# A minibinder against a STAS/SEC14 domain-containing protein

The surface covered by the binder lay on a STAS/SEC14 domain-containing protein from Robiginitalea. It comprised a largely aliphatic helical face with an acidic residue toward each end, a neighbouring helix tip, and loops bearing proline and phenylalanine.

Target sequence: MTGTELETTFITEYQLEIGTFRFYKNLVIGKVHEGQAISLDDVLPVIAIGIEFYNAQQPAVYLSDREFSYSLDPTLHLEAHKLFPFLLGYGAVVYNELNLRIARLEQRFLPCPSGIFTSMEEGLAWAQKLIEGHAHSRPHR

Starting binder sequence: MTPQEKEDERIFYELVGERAAAARDYLNALETGDKKIIEEAKANFLRWMKIFGDHPDDVERRRAQ

Computed backbone of the complex, before any changes:
């Protein structure tokens, strides 16, 4: 029995046309289907769900679980940030060198803290640090 | 906090509320599967998202003036 607890409580899972999105208290894990070409219209439902669950007052980390290969224009991240500017961080979990190189390119367009990981365990640990760091922020005068 | 800063914060949270209501309407519309209902709710959602998006960007525009 470990003394470590998971800070993320699972809320629900959405099966959207572009992929599977799992929503937790302060975390979204998205897995886009193989071969998708992601547009802003494709991500609008995910943004809408995020607004409902987090409502600007409950910050969240997004982890892209890149088991499959898909494409998007990297500037999409700038547009998505304008629509949901409360993201604590964006992480990409990659399992091959092609997806690693793609994630590095995308990282240049991310206006929030970002990271690239080779295991979900590493991505989750990173997300936990961001969530804990935000919660530790104190009101002061 | 100045009175102006208090008013700006009040407006911000009011916009957050309107944005959340529009998002819920859009999600509800998606569940109907009705293209007309979906398109109307999406248009309204994007209108509120654009209003909210313009609010943060307006600070830079005002500084430039």
């Amino acid at each position: 029995m470990t003394g470590t607890e998971l800070e993320t409580t699972f809320i629900t899972e959405y099966q959207l046309e572009i992929g599977t999105f799992r929503f937790y208290k302060n975390l979204v894990i998205g897995k886009v289907h193989e071969g998708q070409a992601i547009s802003l219209d494709d991500v609008l439902p995910v943004i809408a769900i995020g607004i409902e669950f987090y409502n600007a007052q409950q910050p969240a980390v997004y982890l892209s679980d890149r088991e499959f290969s898909y494409s998007l224009d990297p500037t999409l991240h700038l547009e998505a940030h304008k629509l949901f500017p409360f993201l604590l961080g964006y992480g990409a979990v990659v399992y091959n060198e092609l997806n690693l190189r793609i994630a590095r390119l995308e990282q240049r367009f991310l206006p929030c803290p970002s990271g690239i990981f080779t295991s979900m365990e590493e991505g989750l640990a990173w997300a936990q640090k961001l969530i804990e760091g935000h919660a530790h922020s104190r009101p002061h005068r | 906090m100045t009175p102006q800063e208090k008013e700006d914060e009040r407006i911000f949270y009011e916009l957050v509320g309107e944005r959340a209501a529009a998002a819920r309407d859009y999600l509800n519309a998606l569940e109907t599967g009705d293209k007309k209902i979906i398109e109307e709710a999406k248009a309204n959602f994007l209108r509120w998202m654009k209003i909210f998006g313009d609010h943060p960007d307006d600070v830079e525009r005002r500084r430039a003036q």

The 65-residue binder laid two helices across this surface. All structures were generated by modelling, and their effects on binding were predicted, not measured. Each variant was made from, and compared with, the best design so far, called the reference.

## 1. Leu27Trp

Leu27, in the binder's first helix, rested against the target's Ala48, Ile49 and Glu52. With tryptophan there, the variant was likely a far poorer binder than the reference. No reliable pose emerged; the indole ring may have been too bulky for this spot.

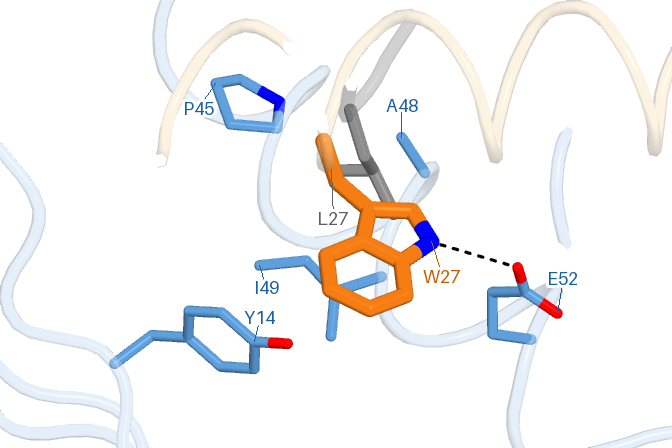
Leu27Trp near the target's Ala48, Ile49 and Glu52, with the old side chain gray, the new one orange and target residues blue. The close-ups each come from a single predicted structure, whose polar contacts are dashed; the description keeps to bonds found in a majority of the models.

## 2. Phe12Ser, Val16Arg and Phe45Met

The binder's Phe12 touched the target's Phe86, Val16 met its Asn55 and Ala56, and Phe45, in the second helix, covered its Leu44, Ala48 and Ile51. In predicted binding, changing all three was a step backward. The placement became uncertain. Losing two aromatic rings plausibly cost nonpolar contact, though no single change could be blamed.

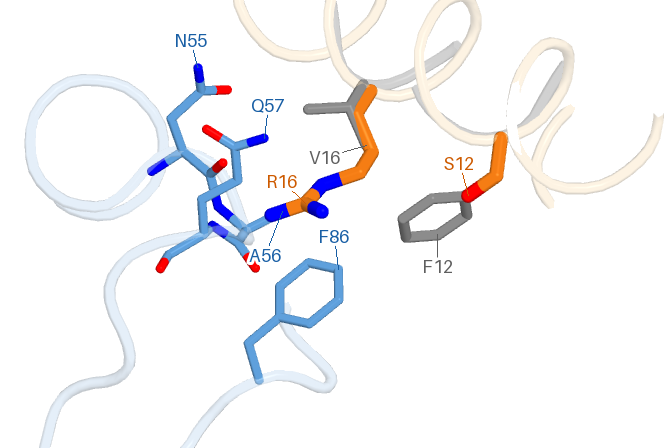
Val16Arg and Phe12Ser, overlaid on the reference pose near the target's Asn55, Ala56 and Phe86.

## 3. Leu27Phe, Leu30Val and Lys42Glu

Leu27 lay on the target's Ala48, Ile49 and Glu52, and Leu30 on its Pro45, while Lys42 touched its Leu44 and formed a salt bridge with its Asp41. Together the changes greatly weakened the predicted interaction, and the variant could not be placed with confidence. Glutamate might have repelled the target's Asp41, but either leucine replacement could also have contributed.

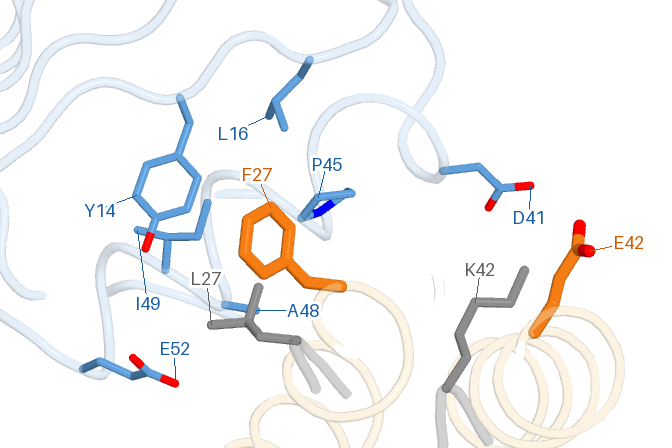
Leu27Phe and Lys42Glu, with the target's Asp41, Pro45, Ala48, Ile49 and Glu52.

## 4. Phe45His

The binder's Phe45 covered the target's Leu44, Ala48 and Ile51. With histidine in its place, the modelled complex seemed much more loosely bound. Its geometry was uncertain, but a smaller, polar ring probably suited this aliphatic patch poorly, since it offered the ring nitrogens no hydrogen-bonding side chains.

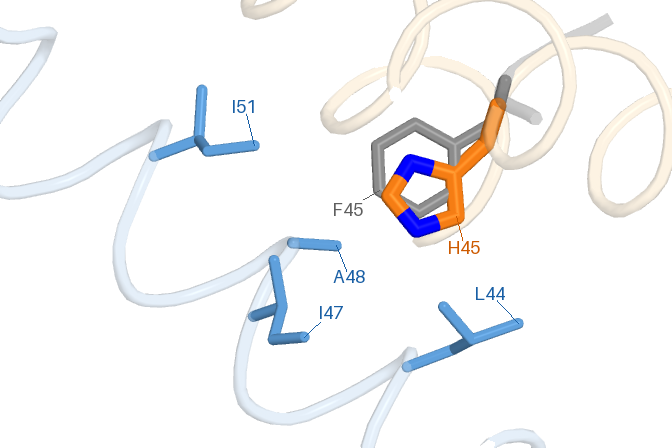
Phe45His, overlaid on the reference pose beside the target's Leu44, Ala48 and Ile51.

## 5. Arg19Trp and Tyr26Trp

Arg19 lay against the target's Ile51 and Phe86 and hydrogen-bonded to the backbone of its Leu83; Tyr26 touched its Leu44 and Ala48. The double tryptophan variant was likely a much poorer binder. It found no dependable pose, perhaps because one or both large rings crowded the interface.

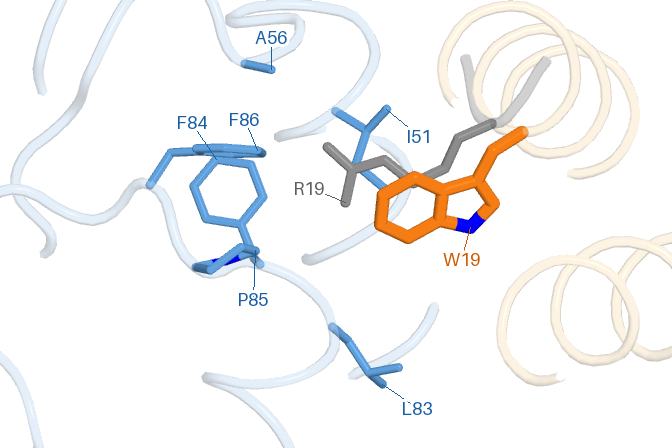
Arg19Trp, overlaid on the reference pose among the target's Ile51, Leu83 and Phe86.

## 6. Leu46Lys

Leu46, in the binder's second helix, touched the target's Leu44. In predicted binding, lysine was a large improvement, and the variant became the reference.

Lys46 kept that contact and added a salt bridge to the target's Asp41. Lysine probably suited this boundary because its hydrocarbon stem could cover a nonpolar residue while its charged tip reached an acid. Nearby, Lys42 now also packed against the target's Asp41, Phe45 reached its Leu83, and Met49 gained its Leu40 while leaving its Ile51.

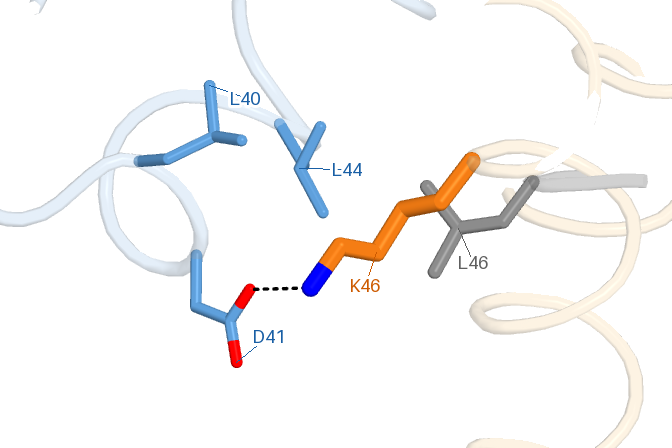
Leu46Lys beside the target's Leu40, Asp41 and Leu44.

## 7. Phe12Ala

The binder's Phe12 rested on the target's loop residue Phe86. Trimming it to alanine sharply weakened the predicted interaction and left the pose in doubt. A methyl group presumably could not replace the ring's cover over this nonpolar loop.

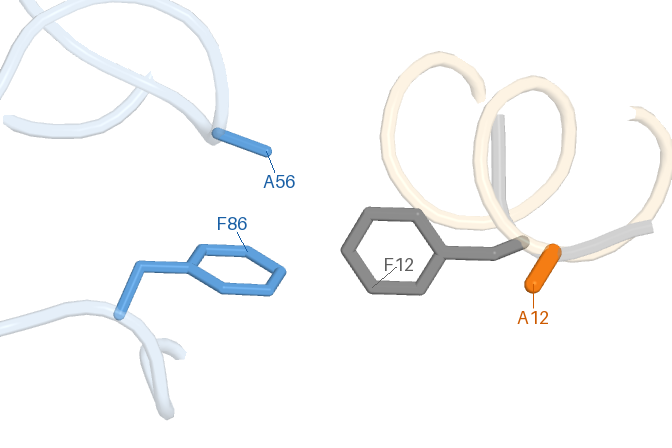
Phe12Ala, overlaid on the reference pose near the target's Ala56 and Phe86.

## 8. Tyr26Ala

In the reference, the binder's Tyr26 lay across the target's Leu44 and Pro45. With alanine, the modelled complex seemed far more loosely bound. No convincing arrangement was found, suggesting that the broad ring had helped seat the first helix.

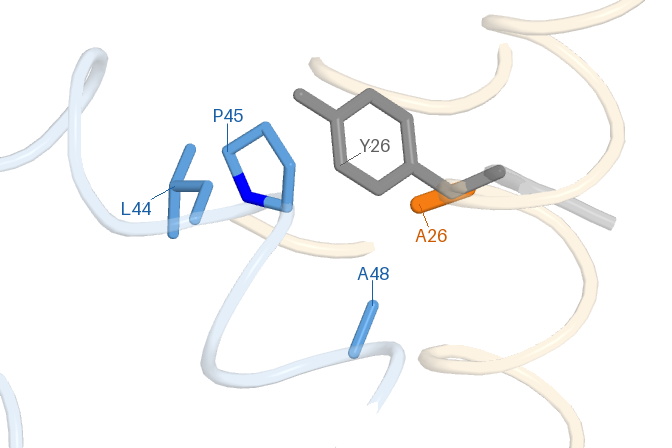
Tyr26Ala, overlaid on the reference pose by the target's Leu44, Pro45 and Ala48.

## 9. Arg19Lys, Met49Arg and Gly53Trp

Arg19 touched the target's Ile51, Leu83 and Phe86, with hydrogen bonds to its Asn55 and Leu83 backbone. Met49 lay among the target's Leu40, Glu79, Lys82 and Leu83, and Gly53 grazed its Lys82. The triple variant was likely a far poorer binder. Its placement was unreliable; charge at binder position 49 or bulk at 53 might have interfered, but neither was tested alone.

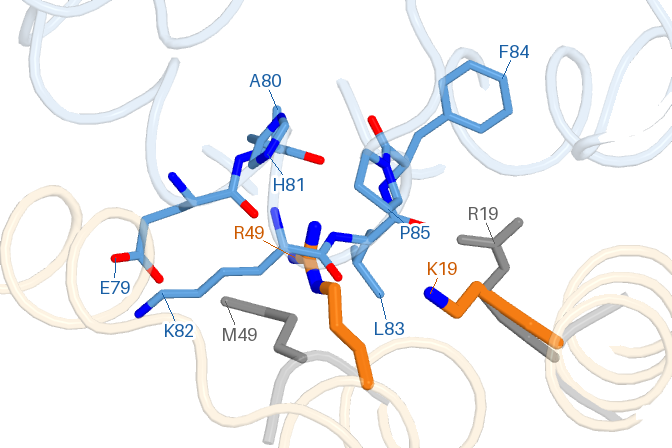
Arg19Lys and Met49Arg, overlaid on the reference pose near the target's Glu79, Lys82 and Leu83.

## 10. Tyr26Ser

Serine replaced the binder's Tyr26, which covered the target's Leu44 and Pro45. In predicted binding, this was a long step backward, with no trustworthy pose. Serine kept a hydroxyl yet fared like alanine, pointing to tyrosine's size and nonpolar face as the useful features.

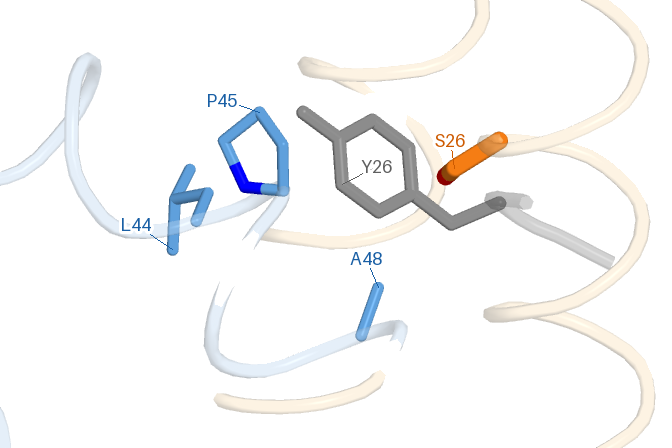
Tyr26Ser, with the target's Leu44, Pro45 and Ala48.

## 11. Lys42Arg

Lys42 lay against the target's Asp41 and Leu44 and formed a salt bridge with the former. Arginine greatly weakened the predicted interaction. The binder shifted, Arg42 made no lasting target contact, and Arg19 lost the target's Phe86. Positive charge alone was apparently insufficient; the broad guanidinium group may have fitted less well than lysine's compact tip.

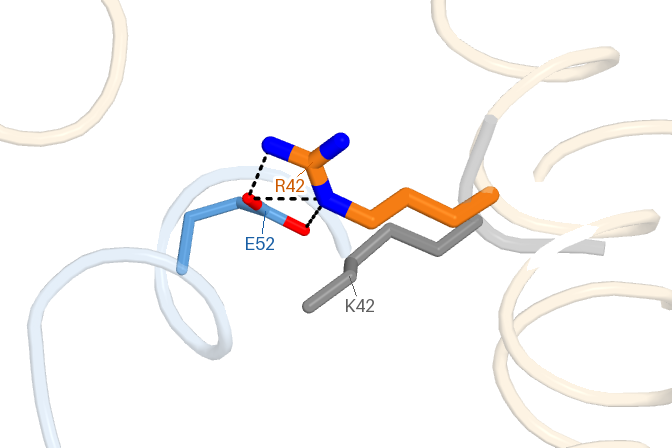
Lys42Arg, with the old binder overlaid on the new pose and the target's Glu52 drawn.

## 12. Arg19Met and Phe45Leu

Arg19 bridged the target's Ile51, Asn55, Leu83 and Phe86, while Phe45 spanned its Leu44, Ala48, Ile51 and Leu83. With both changes, the modelled complex seemed more loosely bound. Met19 retained only the target's Ile51, Leu45 merely brushed its Ala48, and Lys42 no longer packed on its Asp41. Thinner packing and lost hydrogen bonds were both possible causes.

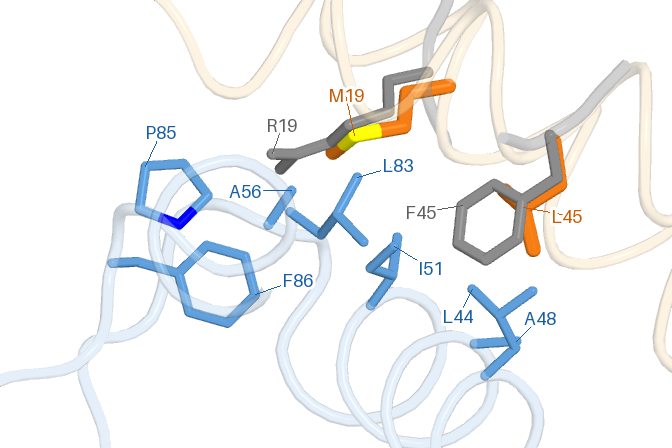
Arg19Met and Phe45Leu, with the target's Leu44, Ala48, Ile51, Leu83 and Phe86.

## 13. Val16Tyr, Arg19Lys and His55Phe

Val16 touched the target's Asn55 and Ala56, Arg19 reached its Ile51, Asn55, Leu83 and Phe86, and the binder's His55 had no persistent target contact. The variant was likely a better binder, and became the reference with all three changes.

In a shifted pose, Tyr16 met the target's Phe86 and hydrogen-bonded to its Tyr54 backbone. Lys19 kept the target's Ile51 and the bond to its Leu83 backbone, while the binder's Phe55 still made no steady contact. Phe12 moved from the target's Phe86 to its Pro85. Met49 gained the target's Leu44 and Phe52 its Leu83, whereas Phe45 lost that Leu83 and Lys42 its packing on the target's Asp41. Tyrosine's combined ring and hydroxyl offered a plausible, though unisolated, explanation.

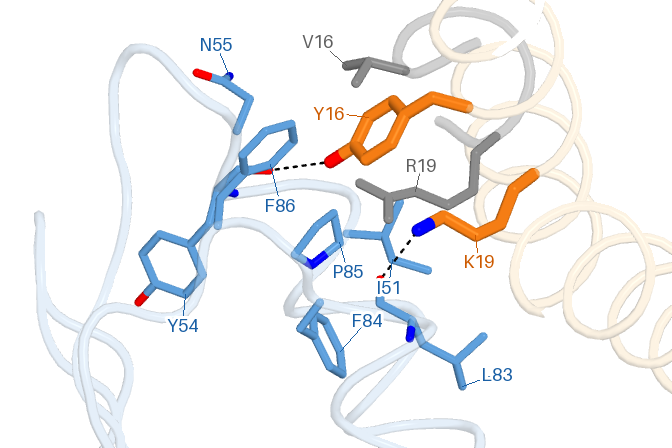
Arg19Lys and Val16Tyr among the target's Ile51, Tyr54, Leu83 and Phe86.

## 14. Ala20His and Lys46Gln

Ala20 only skimmed the target's Ile51 and Glu52; Lys46 paired with its Asp41 and lay on its Leu44. In predicted binding, the two changes were a major step backward, leaving the pose unresolved. Neutral glutamine could not form the salt bridge, although crowding by histidine might also have mattered.

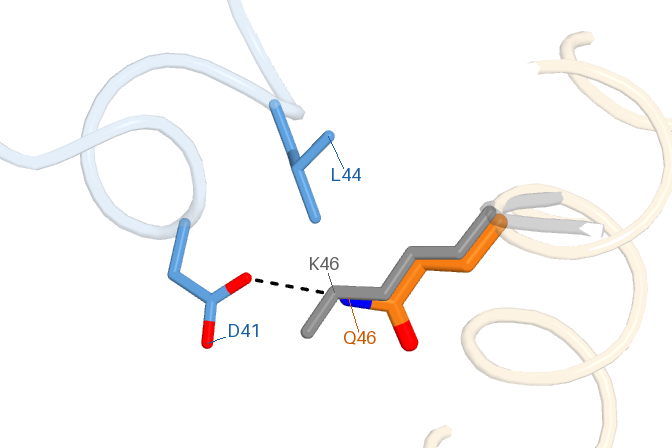
Lys46Gln beside the target's Asp41 and Leu44.

## 15. Asp57Trp

The binder's Asp57, in the second helix, formed a salt bridge with the target's Lys82. Tryptophan weakened the predicted interaction. It found no stable target contact, so the change probably surrendered a charge pair for nothing in return.

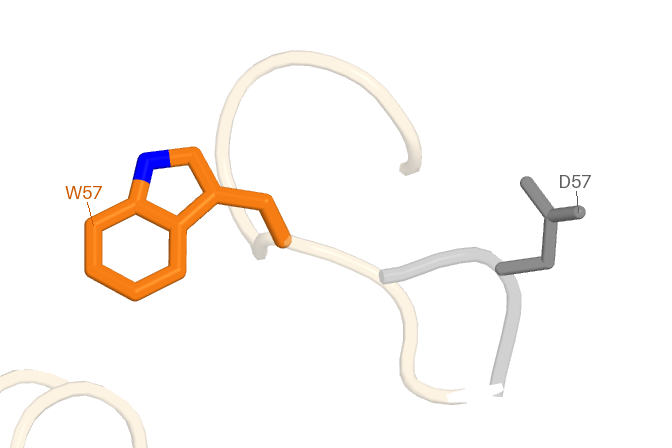
Asp57Trp, with the old binder overlaid on the new pose and no target residue near enough to draw.

## 16. Phe12Tyr and Lys19Ser

Phe12 rested on the target's Pro85, while Lys19 touched its Ile51 and hydrogen-bonded to its Leu83 backbone. With both changes, the modelled complex seemed more tightly bound, and the variant became the reference.

Tyr12 only grazed the target's Pro85 and Phe86, and Ser19 its Ile51, so their own contacts did not explain the gain. Elsewhere, Tyr13 gained the target's Ala56 and Phe86, and Tyr16 its Ile51, while Phe45 and Met49 lost its Leu44. The small serine may have let neighbouring rings settle closer.

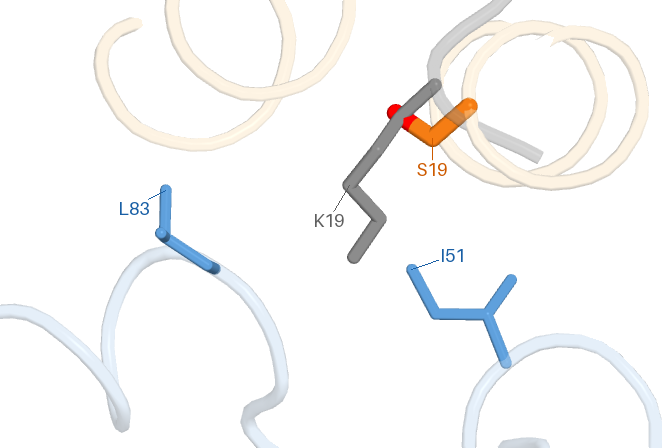
Lys19Ser near the target's Ile51 and Leu83.

## The resulting design

Variant 16 was the best overall, carrying Phe12Tyr, Val16Tyr, Arg19Ser, Leu46Lys and His55Phe. Its interface was modelled with confidence, and it was predicted to bind far better than the starting design.

Final binder sequence: MTPQEKEDERIYYELYGESAAAARDYLNALETGDKKIIEEAKANFKRWMKIFGDFPDDVERRRAQ

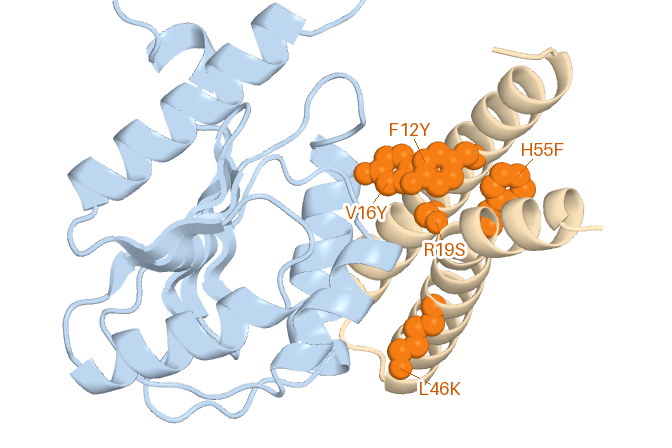
The whole final complex, with the target pale blue, the binder pale orange and side chains differing from the start as orange spheres.

## What the target wanted

The predictions favored nonpolar cover over the target's helical face: the binder's Tyr26 on Leu44 and Pro45, Leu27 on Ala48 and Ile49, and Phe45 on Ala48 and Ile51. The binder's Ala23 and Leu30 completed this layer.

At the acidic edges, they favored lysines at binder positions 42 and 46, both meeting the target's Asp41 and Leu44. The binder's Arg24, never varied, paired with the target's Glu52.

Near the loops, the preferred design used aromatic rings: Tyr13 and Tyr16 on the target's Phe86, and Phe52 on its Pro85, with Met49 covering its Leu83. Binder position 12 accepted phenylalanine or tyrosine, and position 19 could be small once Tyr16 was present.

The predictions argued against shrinking the binder's rings at 12 or 26, and against histidine at 45, arginine at 42 and tryptophan at 27 or 57.